# Tuning a minibinder against a Bacteroidota AAA domain-containing protein

The target is an AAA domain-containing protein from Bacteroidota.

Target sequence: MIQRLIKNNLEQALFKGKTILLIGPRQVGKTTLIKEILSGVDYLFLDGDDPLIRTYLNSPNTKEIETIIGQAKVIFIDEAQRIENIGLTAKIIHDQFKDVQLILSGSSALELKTNTHEPLTGRKWIYWSKLVLPHFWW

Starting binder: PPLPPKNLTLIVVPPNKEEALKFLEEELKKVENYPEPYREIFRRAIEVVKEGPDSGVYTVDFN

Predicted starting complex, target first:
Amino acid sequence: MIQRLIKNNLEQALFKGKTILLIGPRQVGKTTLIKEILSGVDYLFLDGDDPLIRTYLNSPNTKEIETIIGQAKVIFIDEAQRIENIGLTAKIIHDQFKDVQLILSGSSALELKTNTHEPLTGRKWIYWSKLVLPHFWW
Amino acid sequence: PPLPPKNLTLIVVPPNKEEALKFLEEELKKVENYPEPYREIFRRAIEVVKEGPDSGVYTVDFN
Repeated sequence: MIQRLIKNNLEQALFKGKTILLIGPRQVGKTTLIKEILSGVDYLFLDGDDPLIRTYLNSPNTKEIETIIGQAKVIFIDEAQRIENIGLTAKIIHDQFKDVQLILSGSSALELKTNTHEPLTGRKWIYWSKLVLPHFWW
Repeated sequence: PPLPPKNLTLIVVPPNKEEALKFLEEELKKVENYPEPYREIFRRAIEVVKEGPDSGVYTVDFN
């Protein structure tokens, strides 16, 4: 089962001093799976589909991020591709809050395949790679 | 100057190995004029997929 494989890989990556970025189709149930893995941990769930969350995370300020994080041991940001400056925010969390595990997850524009002339696989990977990776150069 | 993304672990769920490699190799060509940190990510991901199982989940780690 693909979900069992995702769980195993995520569990092996947790708490290793690195930001985790999980990229995959929405249909695999990433959000529910990650929350299940984190059920025994103090974690903060931030939904990138929520406009208020996007506002807070889109103009990163170390003081604001510190306030948002609070006492959490893990920050799980879902639909991270919706947050324009997520790479800078992730860098601040990684650099300034080293005892916090950051998990970024999200889906691609896979659901828009039926309305485009481009191959579905190619479009999904392009969207994710261009959205997330440039924000980690810094 | 840009630094490699050594603080990132990437977990990728592609349809299968063949499609993942085709996608990654095509993306590497599209970014041939980009700075090395961008291109290094794709080269590393290609290595991981080539050495990994025929399908499933790939963890790409930049040490």

Nothing here has been measured; every structure and every effect on binding is a model's prediction.

## 1. I41V and V57L

Checked in silico, I41V with V57L looks like a wash. In the binder's second helix, the shorter Val41 trades target Trp137 for Leu133. On the second strand, Val57 rests against target Ile2, Leu5, Ile6 and Asn9, whereas Leu57 keeps only Ile6. The binder shifts, and new contacts with the target's aromatic tail may offset the losses. Neither mutation is kept.

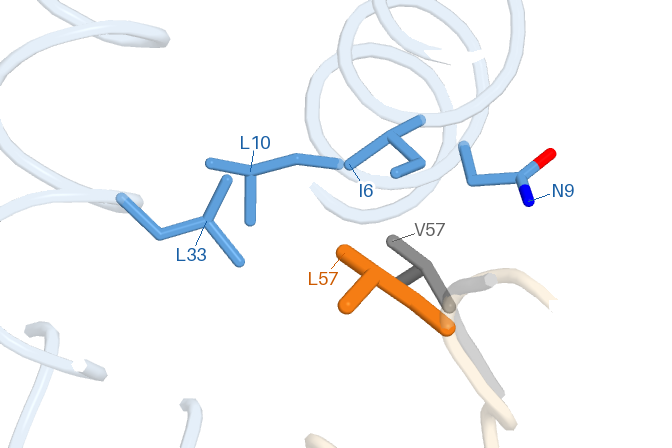
V57L, with the old binder overlaid on the new pose, shows the old side chain in gray, the new in orange and target Ile6, Asn9, Leu10 and Leu33 in blue. Each close-up shows one of several predicted models, with close polar atoms joined by dashes; the text goes by what most predictions agree on, which may be fewer bonds.

## 2. L8V and T9Q

L8V with T9Q is predicted to leave the binder holding the target less tightly. On the parent's first strand, Leu8 lies against target Thr19 and Phe136, and Thr9 pairs its backbone with target Thr19 and Leu21. The mutant cannot be placed reliably, so neither mutation can be singled out, and both are dropped.

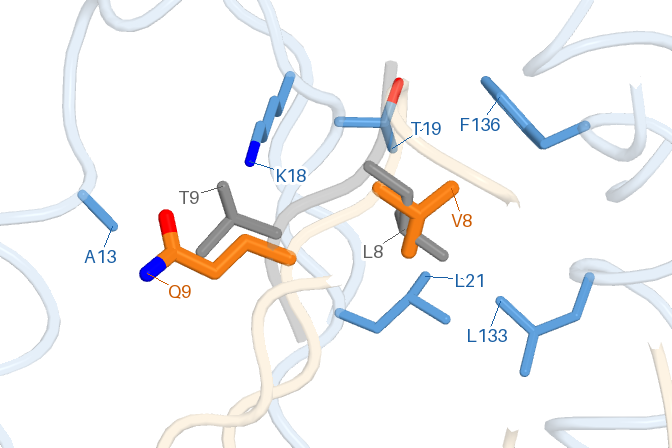
L8V and T9Q appear with target Thr19, Leu21 and Phe136.

## 3. E19P

The binder bearing E19P engages the target less tightly than the parent sequence does, by prediction. Binder Glu19, in the first helix, only grazes target Thr121, yet the mutant finds no convincing binding position. Proline lacks the amide hydrogen a helix relies on, so I suspect damage to the fold.

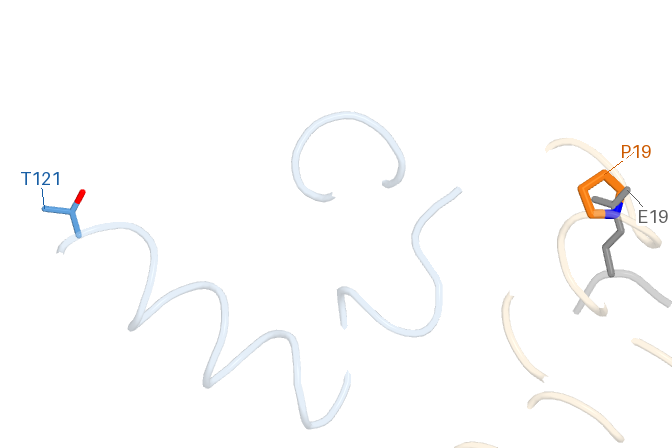
E19P is shown with target Thr121.

## 4. P4L

In silico, P4L makes little difference. In the binder's opening loop, proline brushes target Trp137, and leucine extends that light touch to Trp138. The pose moves, exchanging some contacts elsewhere, but the leucine probably buries too little surface to matter. The parent sequence stands.

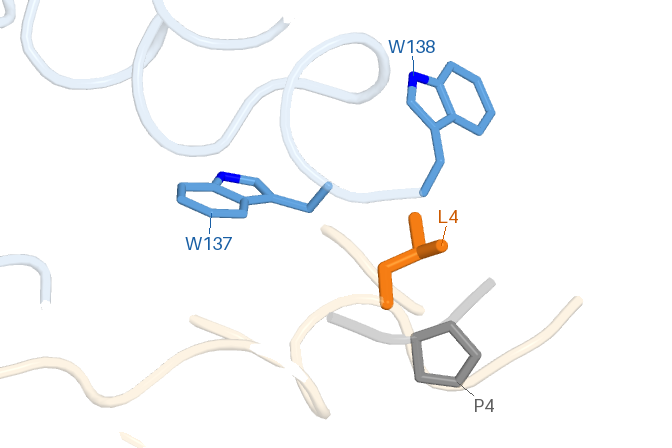
P4L appears beside target Trp137 and Trp138.

## 5. P14V

P14V is expected to tighten binding. Just past the binder's first strand, Pro14 leans on target Trp125, while Val14 only skims target Ile2 and Pro25. That hardly explains a gain. Removing proline may let the loop relax, since the binder resettles and its Tyr38 meets target Leu133. This mutant becomes the parent sequence.

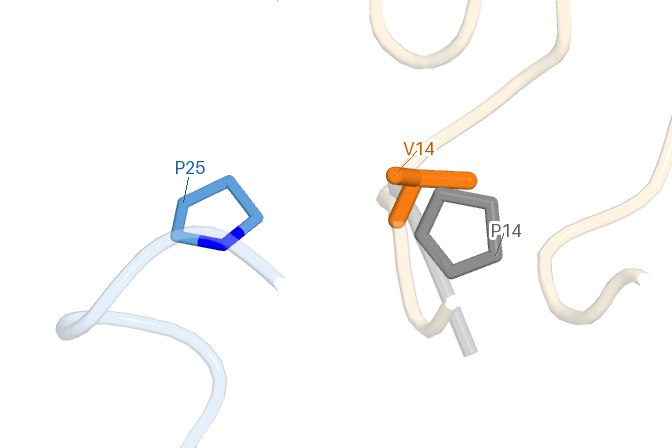
P14V is shown near target Pro25, with the old binder overlaid on the new pose.

## 6. Y34Q and V57I

With Y34Q and V57I, the modelled binder holds far less tightly than the parent sequence. Binder Tyr34, in a loop, rests on target Trp125; Gln34 merely grazes target Lys130, and the shifted binder loses its contact with Leu133. Binder Ile57 keeps valine's partners and adds target Ile2. Lost aromatic packing seems the likelier cause, though neither mutation is tested alone.

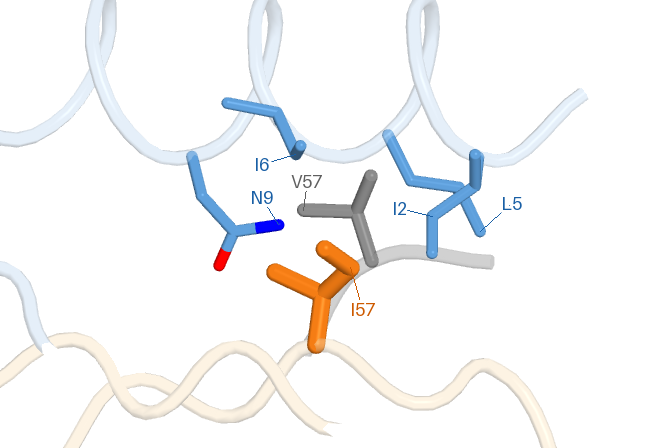
V57I appears with target Ile2, Leu5, Ile6 and Asn9.

## 7. K6R and D61G

Computationally, K6R with D61G looks like a downgrade. Binder loop residue 6 swaps a faint contact with target Trp137 for one with Lys18. On the second strand, Gly61 forfeits aspartate's salt bridge to that lysine, and the pose moves. Losing the charge pair, or loosening the strand with glycine, could contribute.

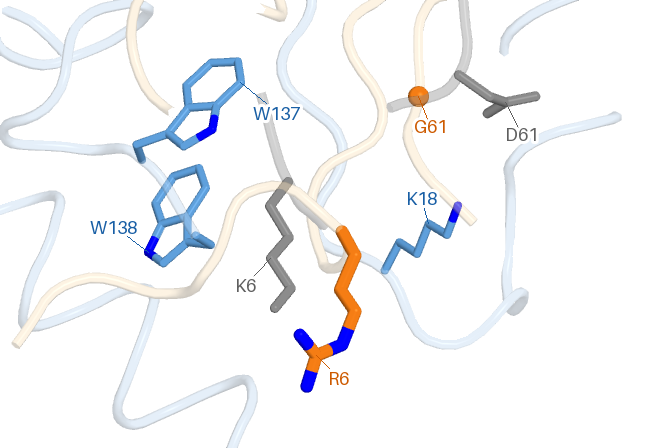
K6R and D61G are shown with target Lys18, Trp137 and Trp138.

## 8. T9F

T9F leaves predicted binding about as tight as before. Binder Phe9 preserves the backbone pairing and adds packing against target Ala13, Lys16, Lys18 and Ile20. There is apparently room for a ring, but the extra contact brings no clear benefit, and Thr9 stays.

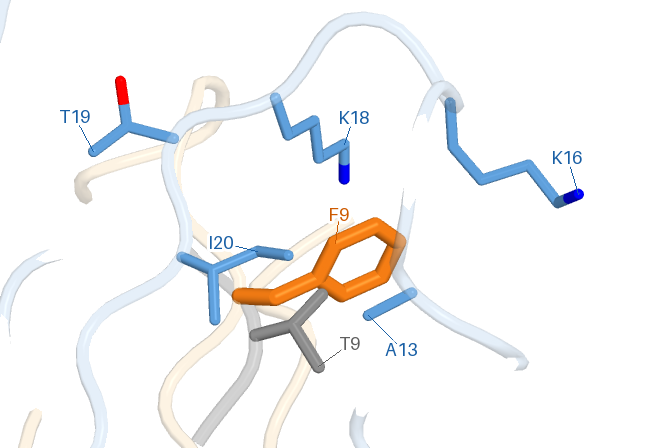
T9F appears among target Ala13, Lys16, Lys18, Thr19 and Ile20.

## 9. P2A and V57P

The binder carrying P2A and V57P is modelled to engage about as tightly as the parent sequence. Its residue 2 has no lasting target contact either way, and Pro57 retains valine's contacts with target Leu5, Ile6 and Asn9. Proline usually suits strands poorly, but its ring seems to supply similar packing here. Neither mutation is kept.

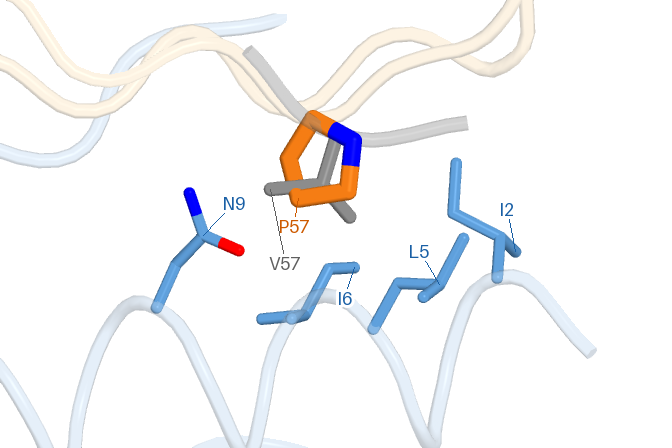
V57P is shown with target Ile2, Leu5, Ile6 and Asn9.

## 10. N7Q and L10M

In silico, N7Q with L10M is a step down. On the binder's first strand, Gln7 keeps asparagine's backbone pairing with target Thr19 and its contact with His94. Binder Leu10 nestles against target Leu21 and Ile23, whereas Met10 scarcely reaches Leu21 in a shifted pose. Branched leucine may fill this patch better, though the mutations are not separated.

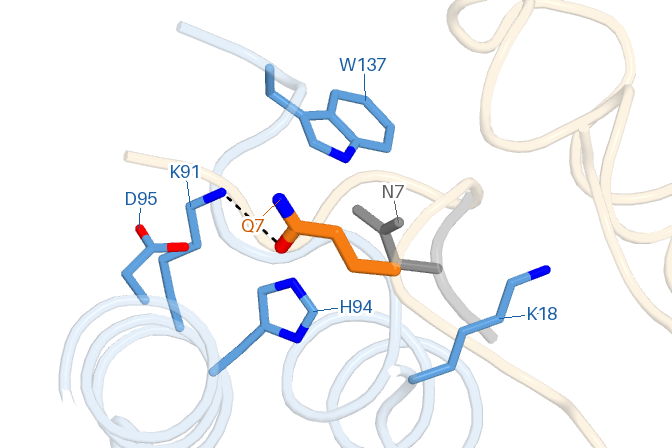
N7Q appears with target Lys18, Lys91, His94, Asp95 and Trp137.

## 11. T9W and V13N

T9W with V13N is predicted to loosen binding greatly. Both binder positions pair with the target's strand in the parent, where Val13 also contacts target Ile6. The mutant has no trustworthy pose. Tryptophan might be too large where phenylalanine fits, or asparagine too polar to replace valine.

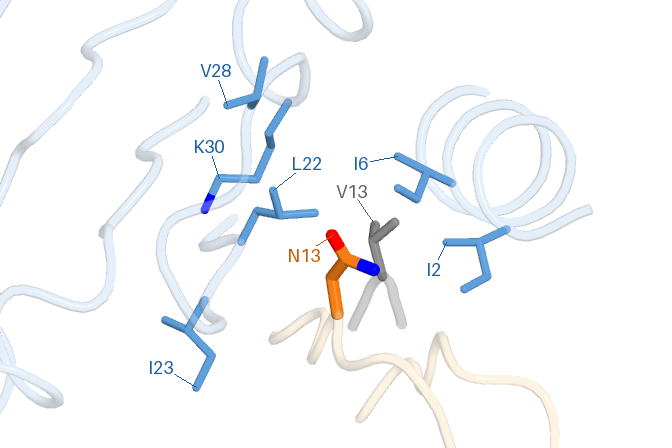
V13N is shown with target Ile2, Ile6, Ile23 and Lys30.

## 12. N63D

The N63D mutant is computed to bind about as tightly as the parent sequence. The binder's last residue goes from brushing target Lys18 to forming a salt bridge with it. An exposed ion pair at a chain end may barely repay the cost of shedding water. Asn63 stays.

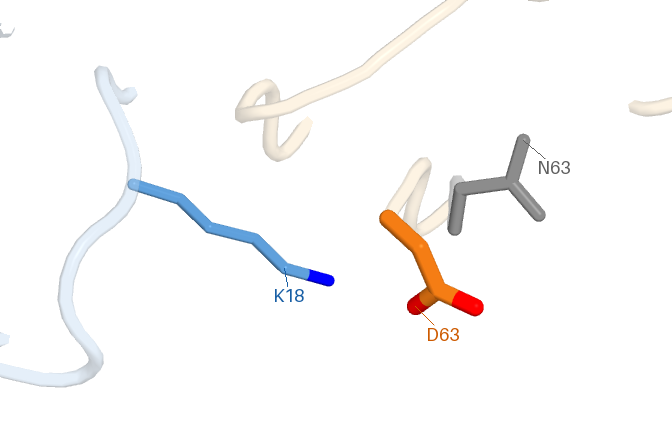
N63D appears beside target Lys18.

## 13. Y34W

Checked computationally, Y34W comes out even. The binder's ring moves from target Trp125 to Ser129. Set beside the glutamine in mutant 6, this hints that aromatic bulk matters more than the particular partner. Tyr34 is retained.

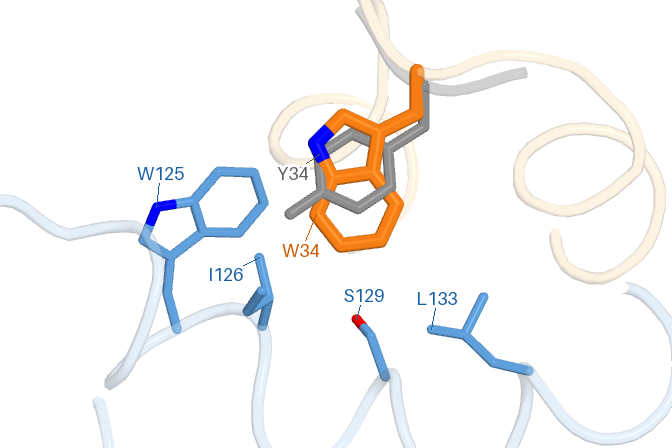
Y34W is shown with target Trp125, Ile126, Ser129 and Leu133, with the old binder overlaid on the new pose.

## 14. V13E

V13E is expected to weaken the binder's hold. Glu13 keeps the backbone bond to target Ile23 but leaves Ile6 for Ile2 and Pro25, and hydrogen-bonds to target Gln27 as the pose shifts. A charge in these largely nonpolar surroundings probably costs more than that bond returns, consistent with the asparagine-bearing mutant 11.

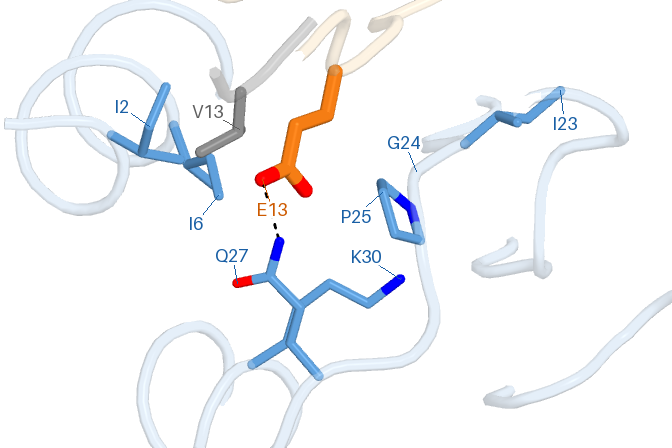
V13E appears with target Ile2, Ile6, Ile23, Pro25 and Gln27.

## 15. F62E

The binder bearing F62E has a weaker predicted grip than the parent sequence. Both residues only glance off target Lys18, so direct contacts do not explain it. The pose moves, perhaps because phenylalanine helps steady the binder's second strand.

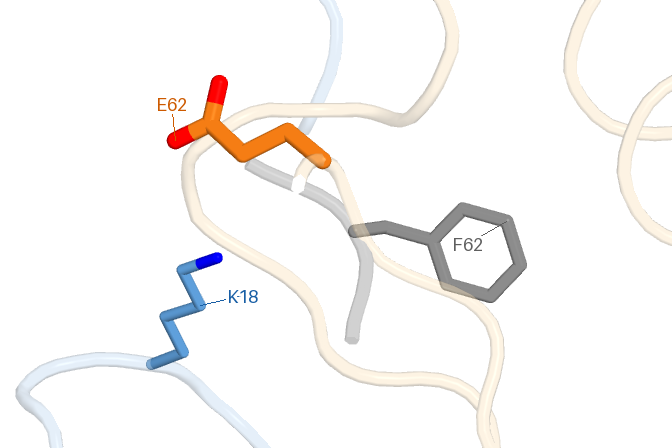
F62E is shown near target Lys18.

## 16. P4L and V14A

In silico, P4L with V14A looks like a large upgrade. Binder Leu4 again only brushes target Trp137 and Trp138. Ala14 settles onto target Pro25, which valine only skims, and binder Phe42 gains target Leu110. Since P4L alone is neutral in the starting design, I suspect the smaller alanine permits closer seating, although the two may cooperate. Both enter the parent sequence.

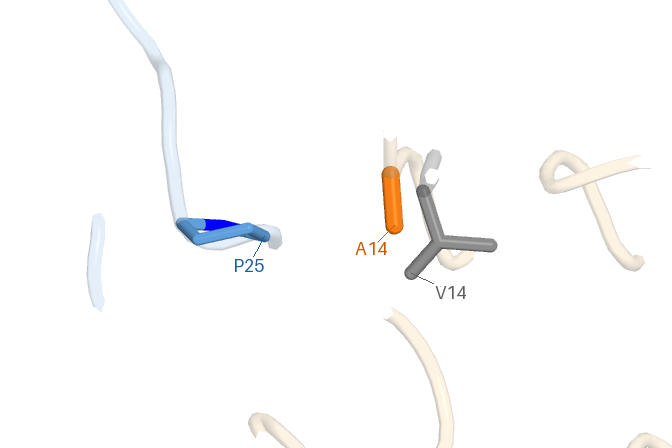
V14A appears with target Pro25.

## 17. P35I and N63Q

P35I with N63Q is predicted to leave binding weaker. Binder loop residue 35 has no persistent target contact either way. Gln63 loses the hydrogen bond that Asn63 now makes to target Lys18, and binder Phe42 parts from target Leu110. Either a looser loop or the lost bond could be responsible, and both mutations are dropped.

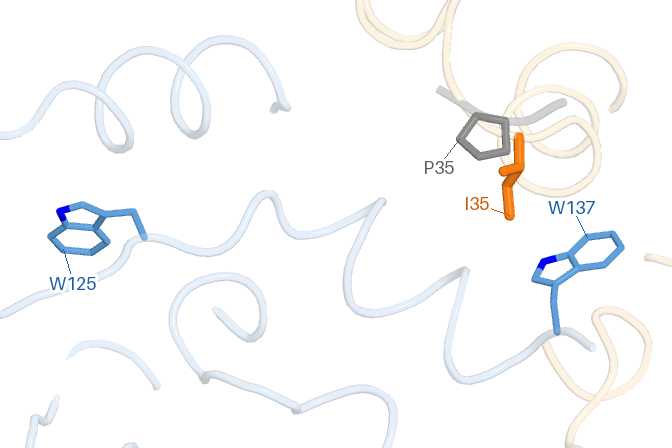
P35I is shown with target Trp125 and Trp137.

## What the target asks of a binder

The best design is mutant 16, which carries P4L and P14A relative to the start and is predicted to bind far better.

Final binder: PPLLPKNLTLIVVAPNKEEALKFLEEELKKVENYPEPYREIFRRAIEVVKEGPDSGVYTVDFN

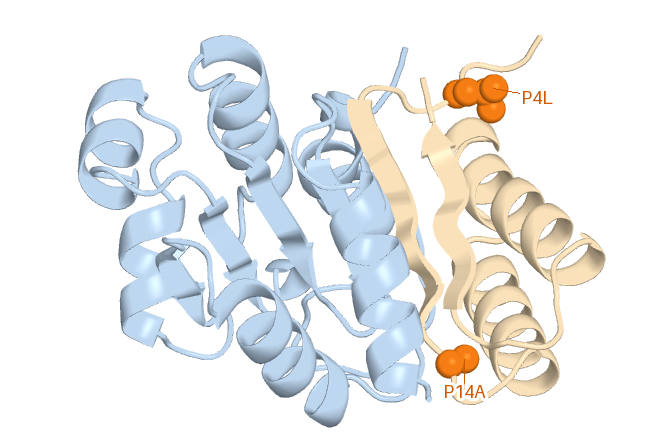
The final complex shows the target in pale blue and the binder in pale orange, with the changed side chains, Leu4 and Ala14, as orange spheres.

The predictions favor a binder strand that extends the target's sheet, with Asn7, Thr9, Ile11 and Val13 pairing their backbones with target Thr19, Leu21 and Ile23. Nonpolar side chains line that seam: binder Leu8 on target Phe136, binder Leu10 on target Leu21 and Ile23, binder Ile11 on target Ile20 and Leu22, and binder Val13 on target Ile6. A small residue at binder position 14 appears to suit target Pro25.

Around this core, the favored model sets binder Phe23 against target Ile23 through Pro25, and binder Val31, Tyr38 and Phe42 around target Leu110, though none of these is mutated. It also keeps a compact nonpolar residue at binder position 57 against the target's first helix, with binder Asp61 and Asn63 as polar partners for target Lys18.

The predictions argue against proline at binder position 19 and glutamate at 13 or 62. More tentatively, since the evidence comes from paired mutations, they favor keeping the binder's Leu8, Leu10, Asp61 and an aromatic residue at 34. Added contacts alone, as with Phe9 or Asp63, need not improve predicted binding.